Q: What surface does the minibinder cover on this target, an ImmA/IrrE family metallo-endopeptidase from Bacteroidota?

The target sequence is: MAISFVRTRKIEELALGLIESAGFKKTPIDIKKIASSLGVSVMPYDFGNEMSGVLVLNNDVGTIGYNKDHSEQRSRFTIAHELGHYILHRKNHNDVFVDKDFIVMYRRRNDRNYTQIELIQEQEANAFAAAILMPEHLIECEVRNNNFYSELSELQLIDKLAKTFRVSSPAMTFRLHNLSILS

The starting binder is: MSAEEEARELVAKQLDDVEFDYRALGGGDPRPLRRLIRGHIEGMYEKYPDVDEDLKREMERKLEDLEEWLIRQ

Predicted complex (target, then binder):
Amino acid sequence: MAISFVRTRKIEELALGLIESAGFKKTPIDIKKIASSLGVSVMPYDFGNEMSGVLVLNNDVGTIGYNKDHSEQRSRFTIAHELGHYILHRKNHNDVFVDKDFIVMYRRRNDRNYTQIELIQEQEANAFAAAILMPEHLIECEVRNNNFYSELSELQLIDKLAKTFRVSSPAMTFRLHNLSILS
Amino acid sequence: MSAEEEARELVAKQLDDVEFDYRALGGGDPRPLRRLIRGHIEGMYEKYPDVDEDLKREMERKLEDLEEWLIRQ
């Protein structure tokens, strides 16, 4: 199930607004500093092989835990994903809990429609993570400001952008495809 | 780090990143990643010319298995 074009645009605008209001106009985006500017704590945690991250809300105070054993690129995506939940989904009443097995931000009773809502919210958090870590305008500026990109193969361009933005090459590949920069 | 260790780490990172990012961002469409994977297979032969041929075949097969997994998703 895909989120709507209108919703995707709103998510892009929210991510851009956070980048601009925090004064972060350079790559790579300092996602931990963005979280801090919103009063959200970020800490590594030993999740073993169980999960990538978690968002915990305690009296409206947000804490993001990310798996200490994951790569920098994966950790940055995870932090951005959980921050997406904080921004987009935290105002849903009684949807965020910590439990013994692992924390799911939008825990609801077993309902097929509830399950579909959870999937949409995960897609939204992923869209937010992509937007804030790989902002469209910064990608465009990077390519325009560096003539060497015009001489690169598609693979070389993807790998170079991924390194510059400190994301994985697959994530950058999907971002460029989803922005219609690559077909 | 040796060339062989670099080759193994490249493949392992690729496998792990592809699965994670496909689930997060792929939207059920593996086609963009198939082009990436093929490019990295071709580049592996160029980047690691002195690595043992059996190791190269092992790494290429793992990347092909990943491509097949993507198609099935």

A: It covers a mostly helical patch, where the target's Phe77, Pro170, Ala171 and Phe174 offer nonpolar surface alongside the charged Arg74 and Glu154. The binder meets it with the first two of its three helices. All structures and binding effects described here come from computation, not measurement.

Q: The first round makes the change L25I. True or false: it is predicted to bind less tightly than the starting design.

A: True, predicted binding is weaker. Leu25, in the binder's first helix, rests against the target's Phe77, Asn126, Ala171 and Phe174. Isoleucine loses Asn126, and the binder's Pro32 slips off Phe174. The two side chains are the same size, so branching next to the backbone probably suits this site less well.

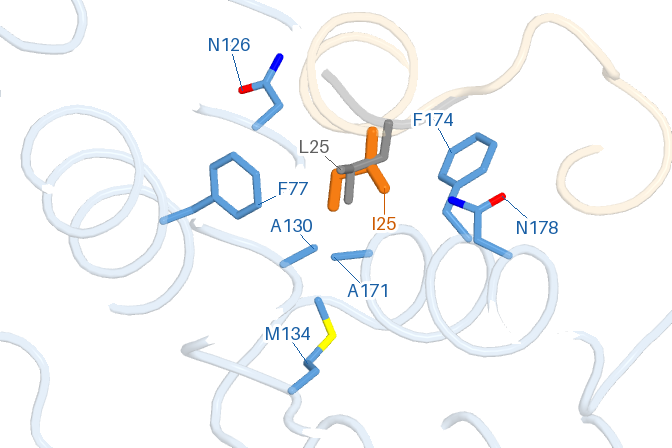
L25I near the target's Phe77, Asn126 and Phe174, with the old side chain gray, the new one orange and target residues blue. In every panel, a dashed line is a polar contact in that particular model; a bond that most other predictions lack is treated as absent in the text.

Q: How does E9A fare in the predictions against the current lead, the best design so far?

A: About equally, so the lead stands. Neither glutamate nor alanine at this first-helix position makes lasting contact with the target.

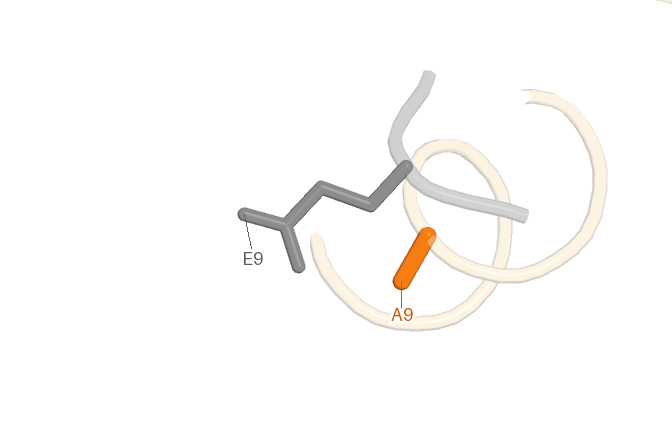
E9A, with no target residue near enough to draw.

Q: Sort A24Q with L33D by predicted binding: stronger, weaker or no change.

A: Weaker, by a large margin. The binder's Ala24 lies against the target's Phe77 and hydrogen-bonds to Asn126 through its backbone, while Leu33, in the second helix, covers the target's Pro170, Thr173 and Phe174. The variant cannot be placed reliably on the target. Glutamine may crowd its site, or aspartate may bring charge onto a greasy surface; the two cannot be separated.

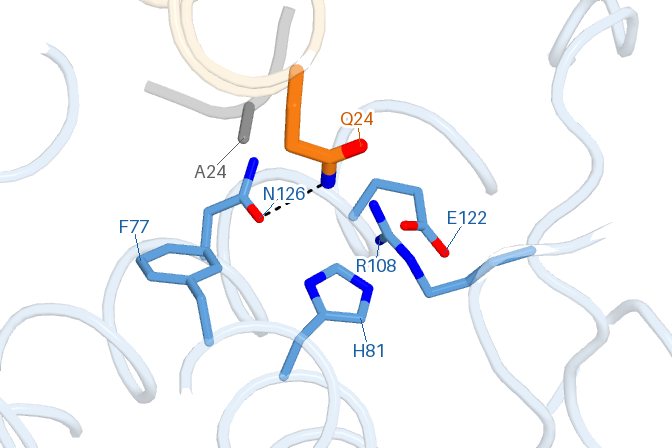
A24Q with the target's Phe77, His81, Arg108, Glu122 and Asn126.

Q: Is D17I predicted to be the better binder?

A: No, it is predicted to be far worse. Asp17, in the binder's first helix, touches the target's Ser168 and Pro170, and isoleucine keeps only Pro170. A small polar residue may suit the serine and nearby Arg74 better, though the lost contact hardly explains so large a drop.

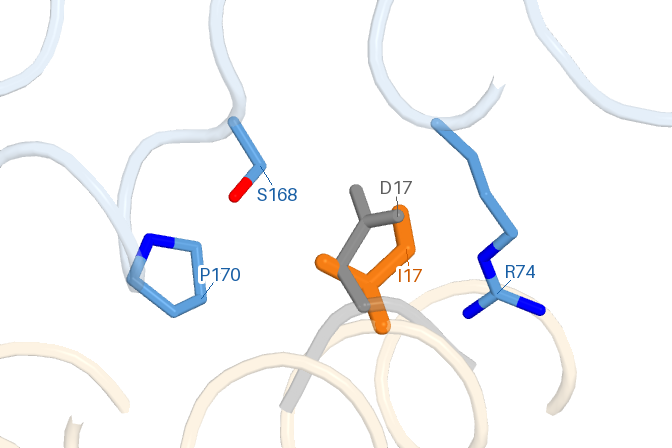
D17I beside the target's Arg74, Ser168 and Pro170.

Q: True or false: F20H is expected to bind less tightly than the current lead.

A: False; it is expected to bind more tightly and becomes the lead. Both rings lie against the target's Arg74 and Phe77. Along the same first helix, the binder's Lys13 gains a backbone hydrogen bond to the target's Gln73, and Gln14 reaches the target's Lys163 and Ser169. The binder's Asp16 loses its backbone bond to Arg74, and Asp17 leaves Ser168 and Pro170. A smaller, more polar ring plausibly suits a site that is part aromatic and part charged.

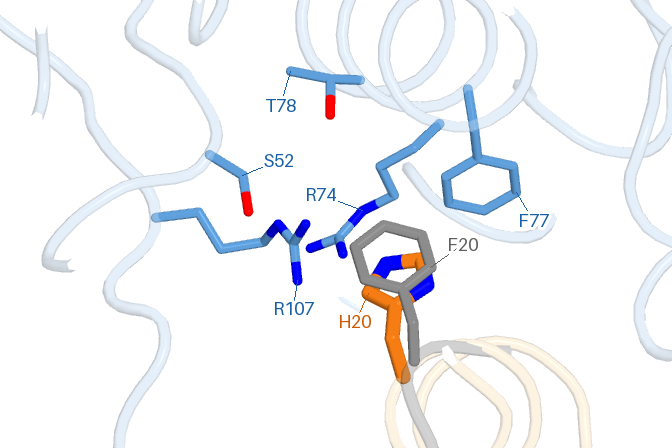
F20H among the target's Arg74, Phe77, Thr78 and Arg107.

Q: How does R23N with A24V compare?

A: It is predicted to fare worse, so His20 alone carries forward. Binder position 23 has no regular partner either way, and Val24 keeps alanine's contacts with the target's Phe77 and Asn126. The binder's Lys13 and Gln14 lose their new contacts while Asp16 and Asp17 regain some. Valine's extra bulk and weaker liking for helices could matter, but neither change is isolated.

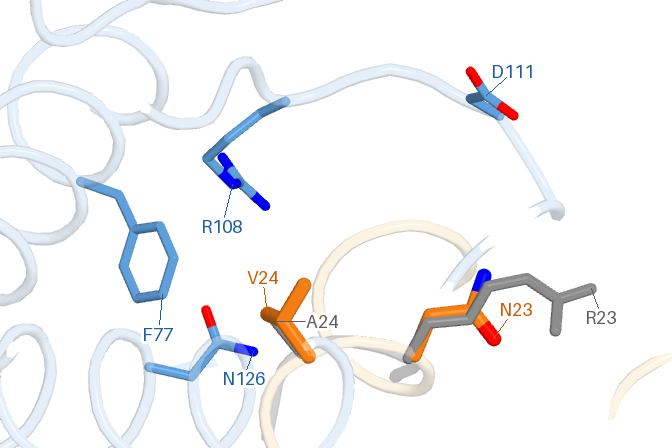
R23N and A24V near the target's Phe77, Arg108, Asp111 and Asn126.

Q: Which bin does the prediction give L15K with R23Y: stronger, weaker or no change?

A: No change, and the lead stays. In the first helix, Lys15 gives up leucine's contact with the target's Pro170, and Tyr23 only grazes the target's Arg112. The binder's Lys13 and Gln14 again yield contacts as Asp16 and Asp17 gain them. That trade accompanies both a worse and a level result, so it says little by itself.

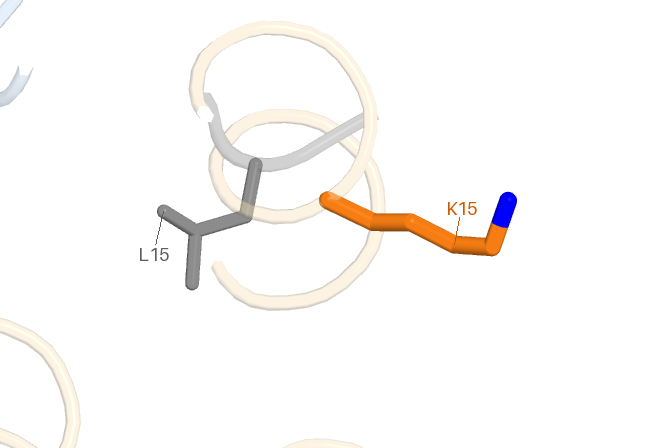
L15K, with the old binder laid onto the new pose and no target residue close enough to draw.

Q: Is G43Q predicted to improve on the current lead?

A: No, it is predicted to be worse. Gly43, in the binder's second helix, makes no lasting contact, whereas glutamine reaches the target's Leu155. The first helix also trades contacts at Lys13 and Gln14 for ones at Asp17 and Asp21. These differences do not clearly explain the decline.

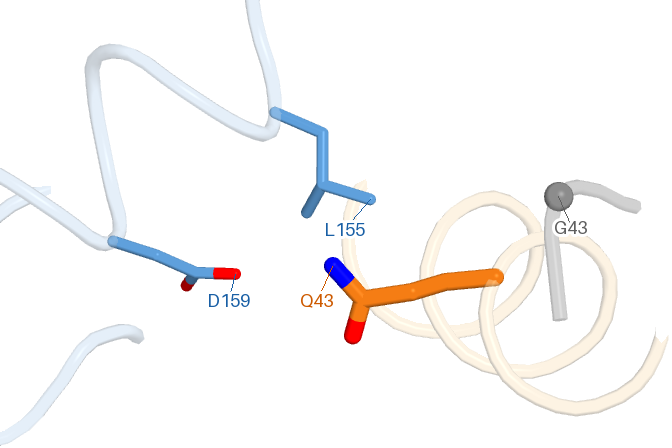
G43Q near the target's Leu155 and Asp159.

Q: True or false: Q14N with D21W weakens predicted binding.

A: False; predicted binding is roughly equal, and neither is kept. The binder's Asn14 still hydrogen-bonds to the target's Ser169 but loses Lys163. Its Asp21 bonds to the target's Ser168 and touches Pro170; tryptophan does both and spreads over Arg74, Phe77 and Ala171 as well. There seems to be room for a large ring, but the broader contact brings this pair no net gain.

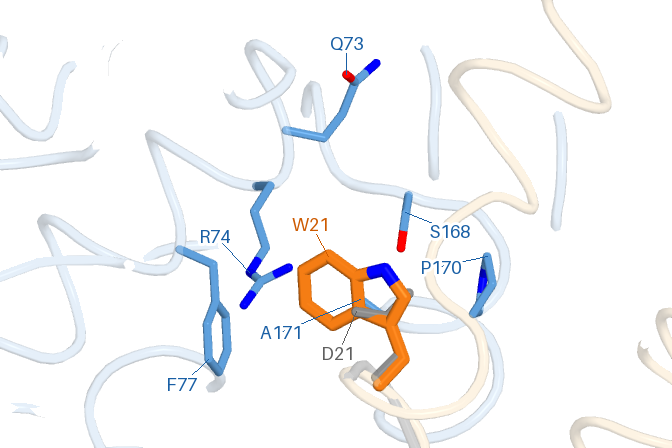
D21W with the target's Arg74, Phe77, Ser168, Pro170 and Ala171.

Q: How does L33N with R35K fare?

A: Far worse in the prediction, with no dependable bound arrangement. In the lead's second helix, Leu33 sits on the target's Pro170 and Phe174, while Arg35 forms a salt bridge with the target's Glu154 and a hydrogen bond to its Ser183 backbone. Lysine keeps the charge but offers fewer hydrogen-bonding options. Both variants with a polar residue at 33 lose their footing, which suggests it needs to be nonpolar, although each carries another change.

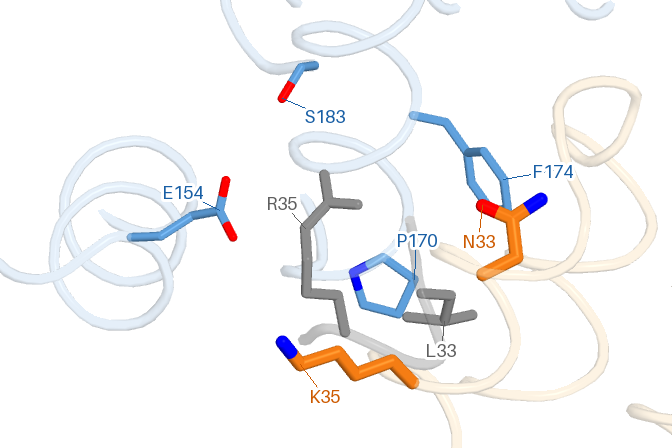
L33N and R35K with the target's Glu154, Pro170, Phe174 and Ser183.

Q: Sort H20D with D29T: stronger, weaker or unchanged in predicted binding?

A: Weaker, so the lead stands. The binder's Asp20 makes a salt bridge with the target's Arg74 but gives up histidine's packing against Arg74 and Phe77. Loop position 29 only brushes the target's Phe174 and His177 before and after. The likelier reading is that the salt bridge cannot replace the ring, though threonine may contribute.

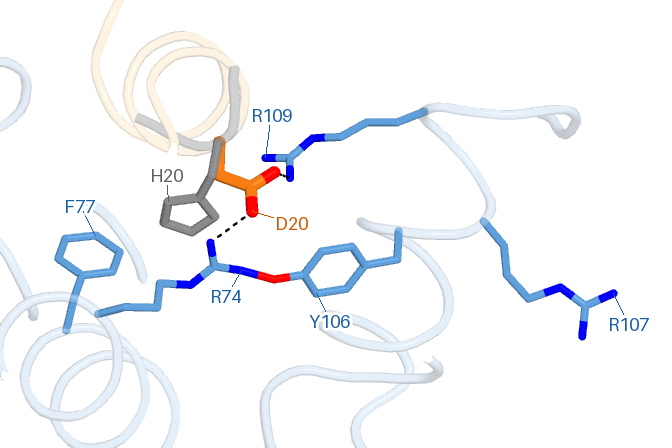
H20D near the target's Arg74, Phe77, Arg107 and Arg109.

Q: Is D29N with P32A predicted to be the better binder?

A: Yes, predicted better, and both changes join His20 in the lead. Asn29, in the binder's loop, just skims the target's His177, and Ala32, in the second helix, keeps proline's contacts with the target's Phe174 and His177. The binder shifts, with Asp16 engaging the target's Arg74 and Asp17 its Ser168, while Lys13 and Gln14 lose contacts. Removing a charge or a rigid proline may let it settle better, but the credit belongs to the pair.

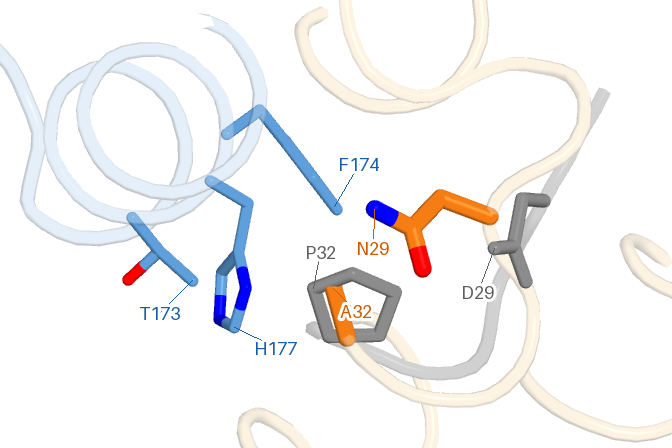
D29N and P32A beside the target's Thr173, Phe174 and His177.

Q: True or false: on this lead, G43Q is predicted to bind less tightly.

A: False; predicted binding is roughly equal, and glycine stays. The binder's Gln43 now barely reaches the target's Asp159, where earlier it met Leu155. The shifted pose may be why the same change no longer costs anything.

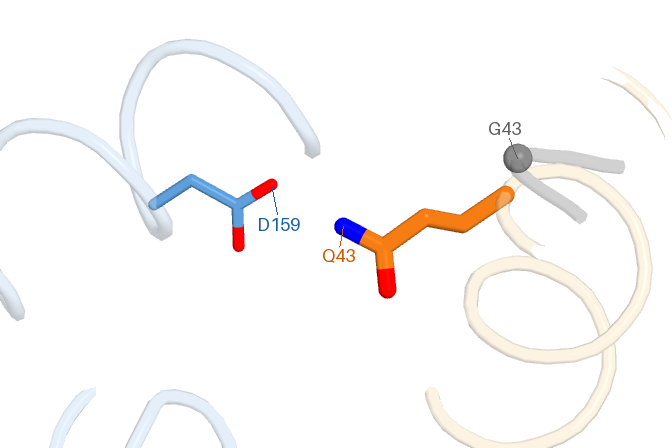
G43Q beside the target's Asp159.

Q: Briefly, how does E67Q compare with the current lead?

A: About equally in the prediction, so it is not adopted. Position 67 is in the binder's third helix and makes no lasting target contact with or without its charge.

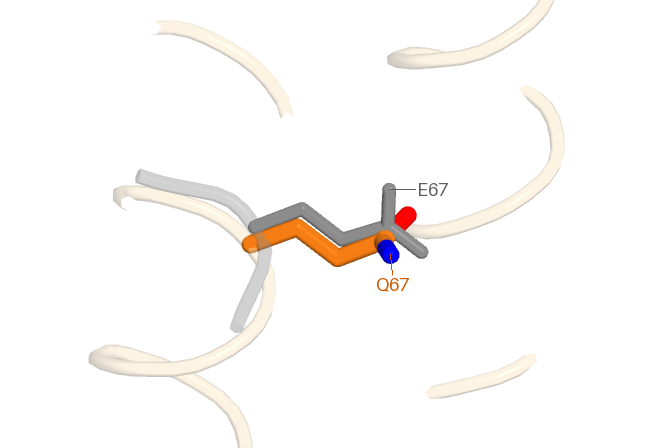
E67Q, with no target residue within drawing range.

Q: Where does the prediction put L25Y: stronger, weaker or no change?

A: Weaker, and leucine stays. The binder's Leu25 now touches the target's Phe77, Asn126, Ala130 and Ala171, with a backbone hydrogen bond to Asn178. Tyrosine adds Met134 and Phe174 but loses Asn126. Nearby binder residues gain hydrogen bonds, yet Asp17 leaves the target's Ser168 and Pro170, and Asp21 leaves Ala171. The larger ring may disturb how the first helix sits. Together with the isoleucine result, this suggests a site sensitive to shape.

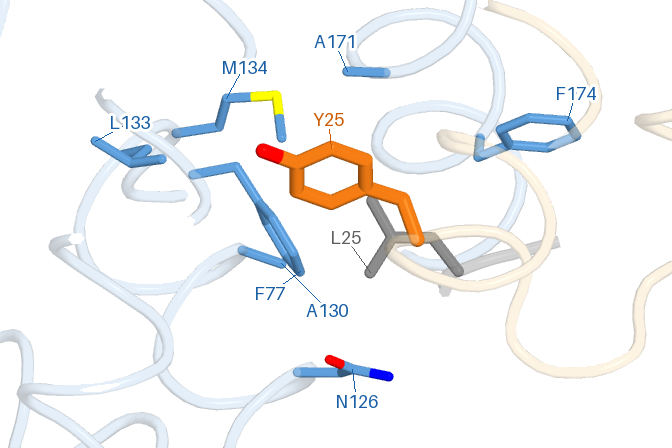
L25Y among the target's Phe77, Asn126, Ala130, Met134, Ala171 and Phe174.

Q: Is G27P with H40L predicted to beat the current lead?

A: No, it is predicted to be comparable, and the lead holds. Binder loop position 27 has no regular partner either way, and Leu40, in the second helix, loses histidine's faint contact with the target's Ser169 and Pro170. The binder's Leu25 and Leu33 gain the target's Phe174, while Leu25 leaves Phe77. Both altered positions appear peripheral.

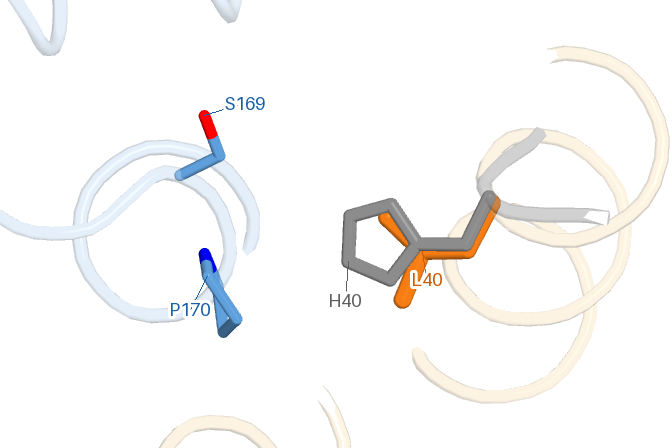
H40L near the target's Ser169 and Pro170.

Q: True or false: Y22W is expected to bind less tightly than the current lead.

A: False; expected binding is roughly equal, so tyrosine stays. Either ring, projecting from the binder's first helix, rests on the target's Phe174, and the larger one finds no further partner.

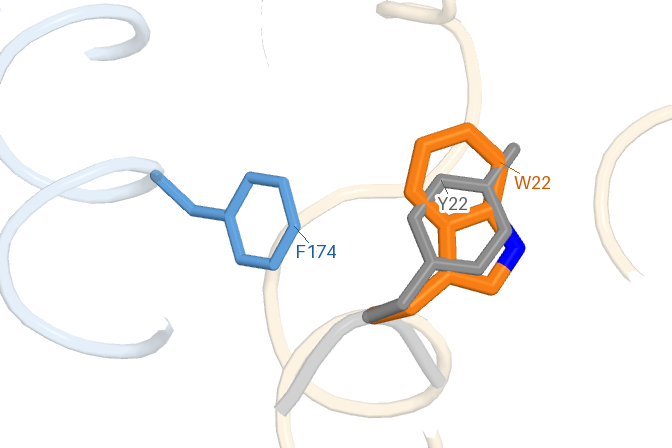
Y22W against the target's Phe174.

Q: How does E5Q with G43Q fare?

A: About equally by prediction, and neither is kept. Position 5, early in the binder's first helix, stays clear of the target. The binder's Gln43 hydrogen-bonds to the target's Asp159, but this bond at the rim brings no evident gain.

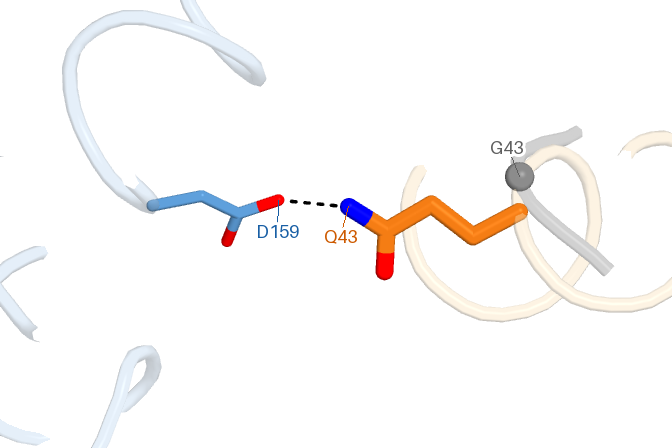
G43Q with the target's Asp159.

Q: Which design is best overall?

A: The one carrying F20H, D29N and P32A. It is predicted to bind far better than the starting design, with a confidently modelled interface.

Its sequence is: MSAEEEARELVAKQLDDVEHDYRALGGGNPRALRRLIRGHIEGMYEKYPDVDEDLKREMERKLEDLEEWLIRQ

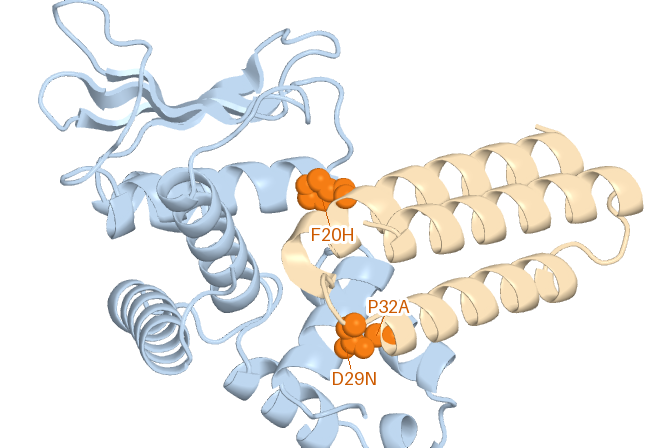
The whole final complex, with the target pale blue, the binder pale orange and side chains that differ from the start as orange spheres.

Q: What does this target want from a binder?

A: The predictions favor a well-fitted nonpolar center with polar edges. On the binder, that means leucine at 25 against the target's Phe77, Asn126, Ala130 and Ala171, and histidine at 20 between the target's Arg74 and Phe77. Binder position 24 probably needs to stay small. The target's Phe174 is covered by the binder's aromatic residue at 22, Ala32 and Leu36, with Asn29 and Ala32 favored as a pair.

At the edges, the binder's Asp16 and Asp17 pair with the target's Arg74, Asp21 bonds to the target's Ser168, and Arg35 pairs with the target's Glu154.

The predictions argue against isoleucine at binder position 17 and isoleucine or tyrosine at 25. Less certainly, since those changes come in pairs, they argue against losing the ring at 20 or making 33 polar. They show no advantage in extra bulk at 21 or 22, or in the added rim contacts at 43.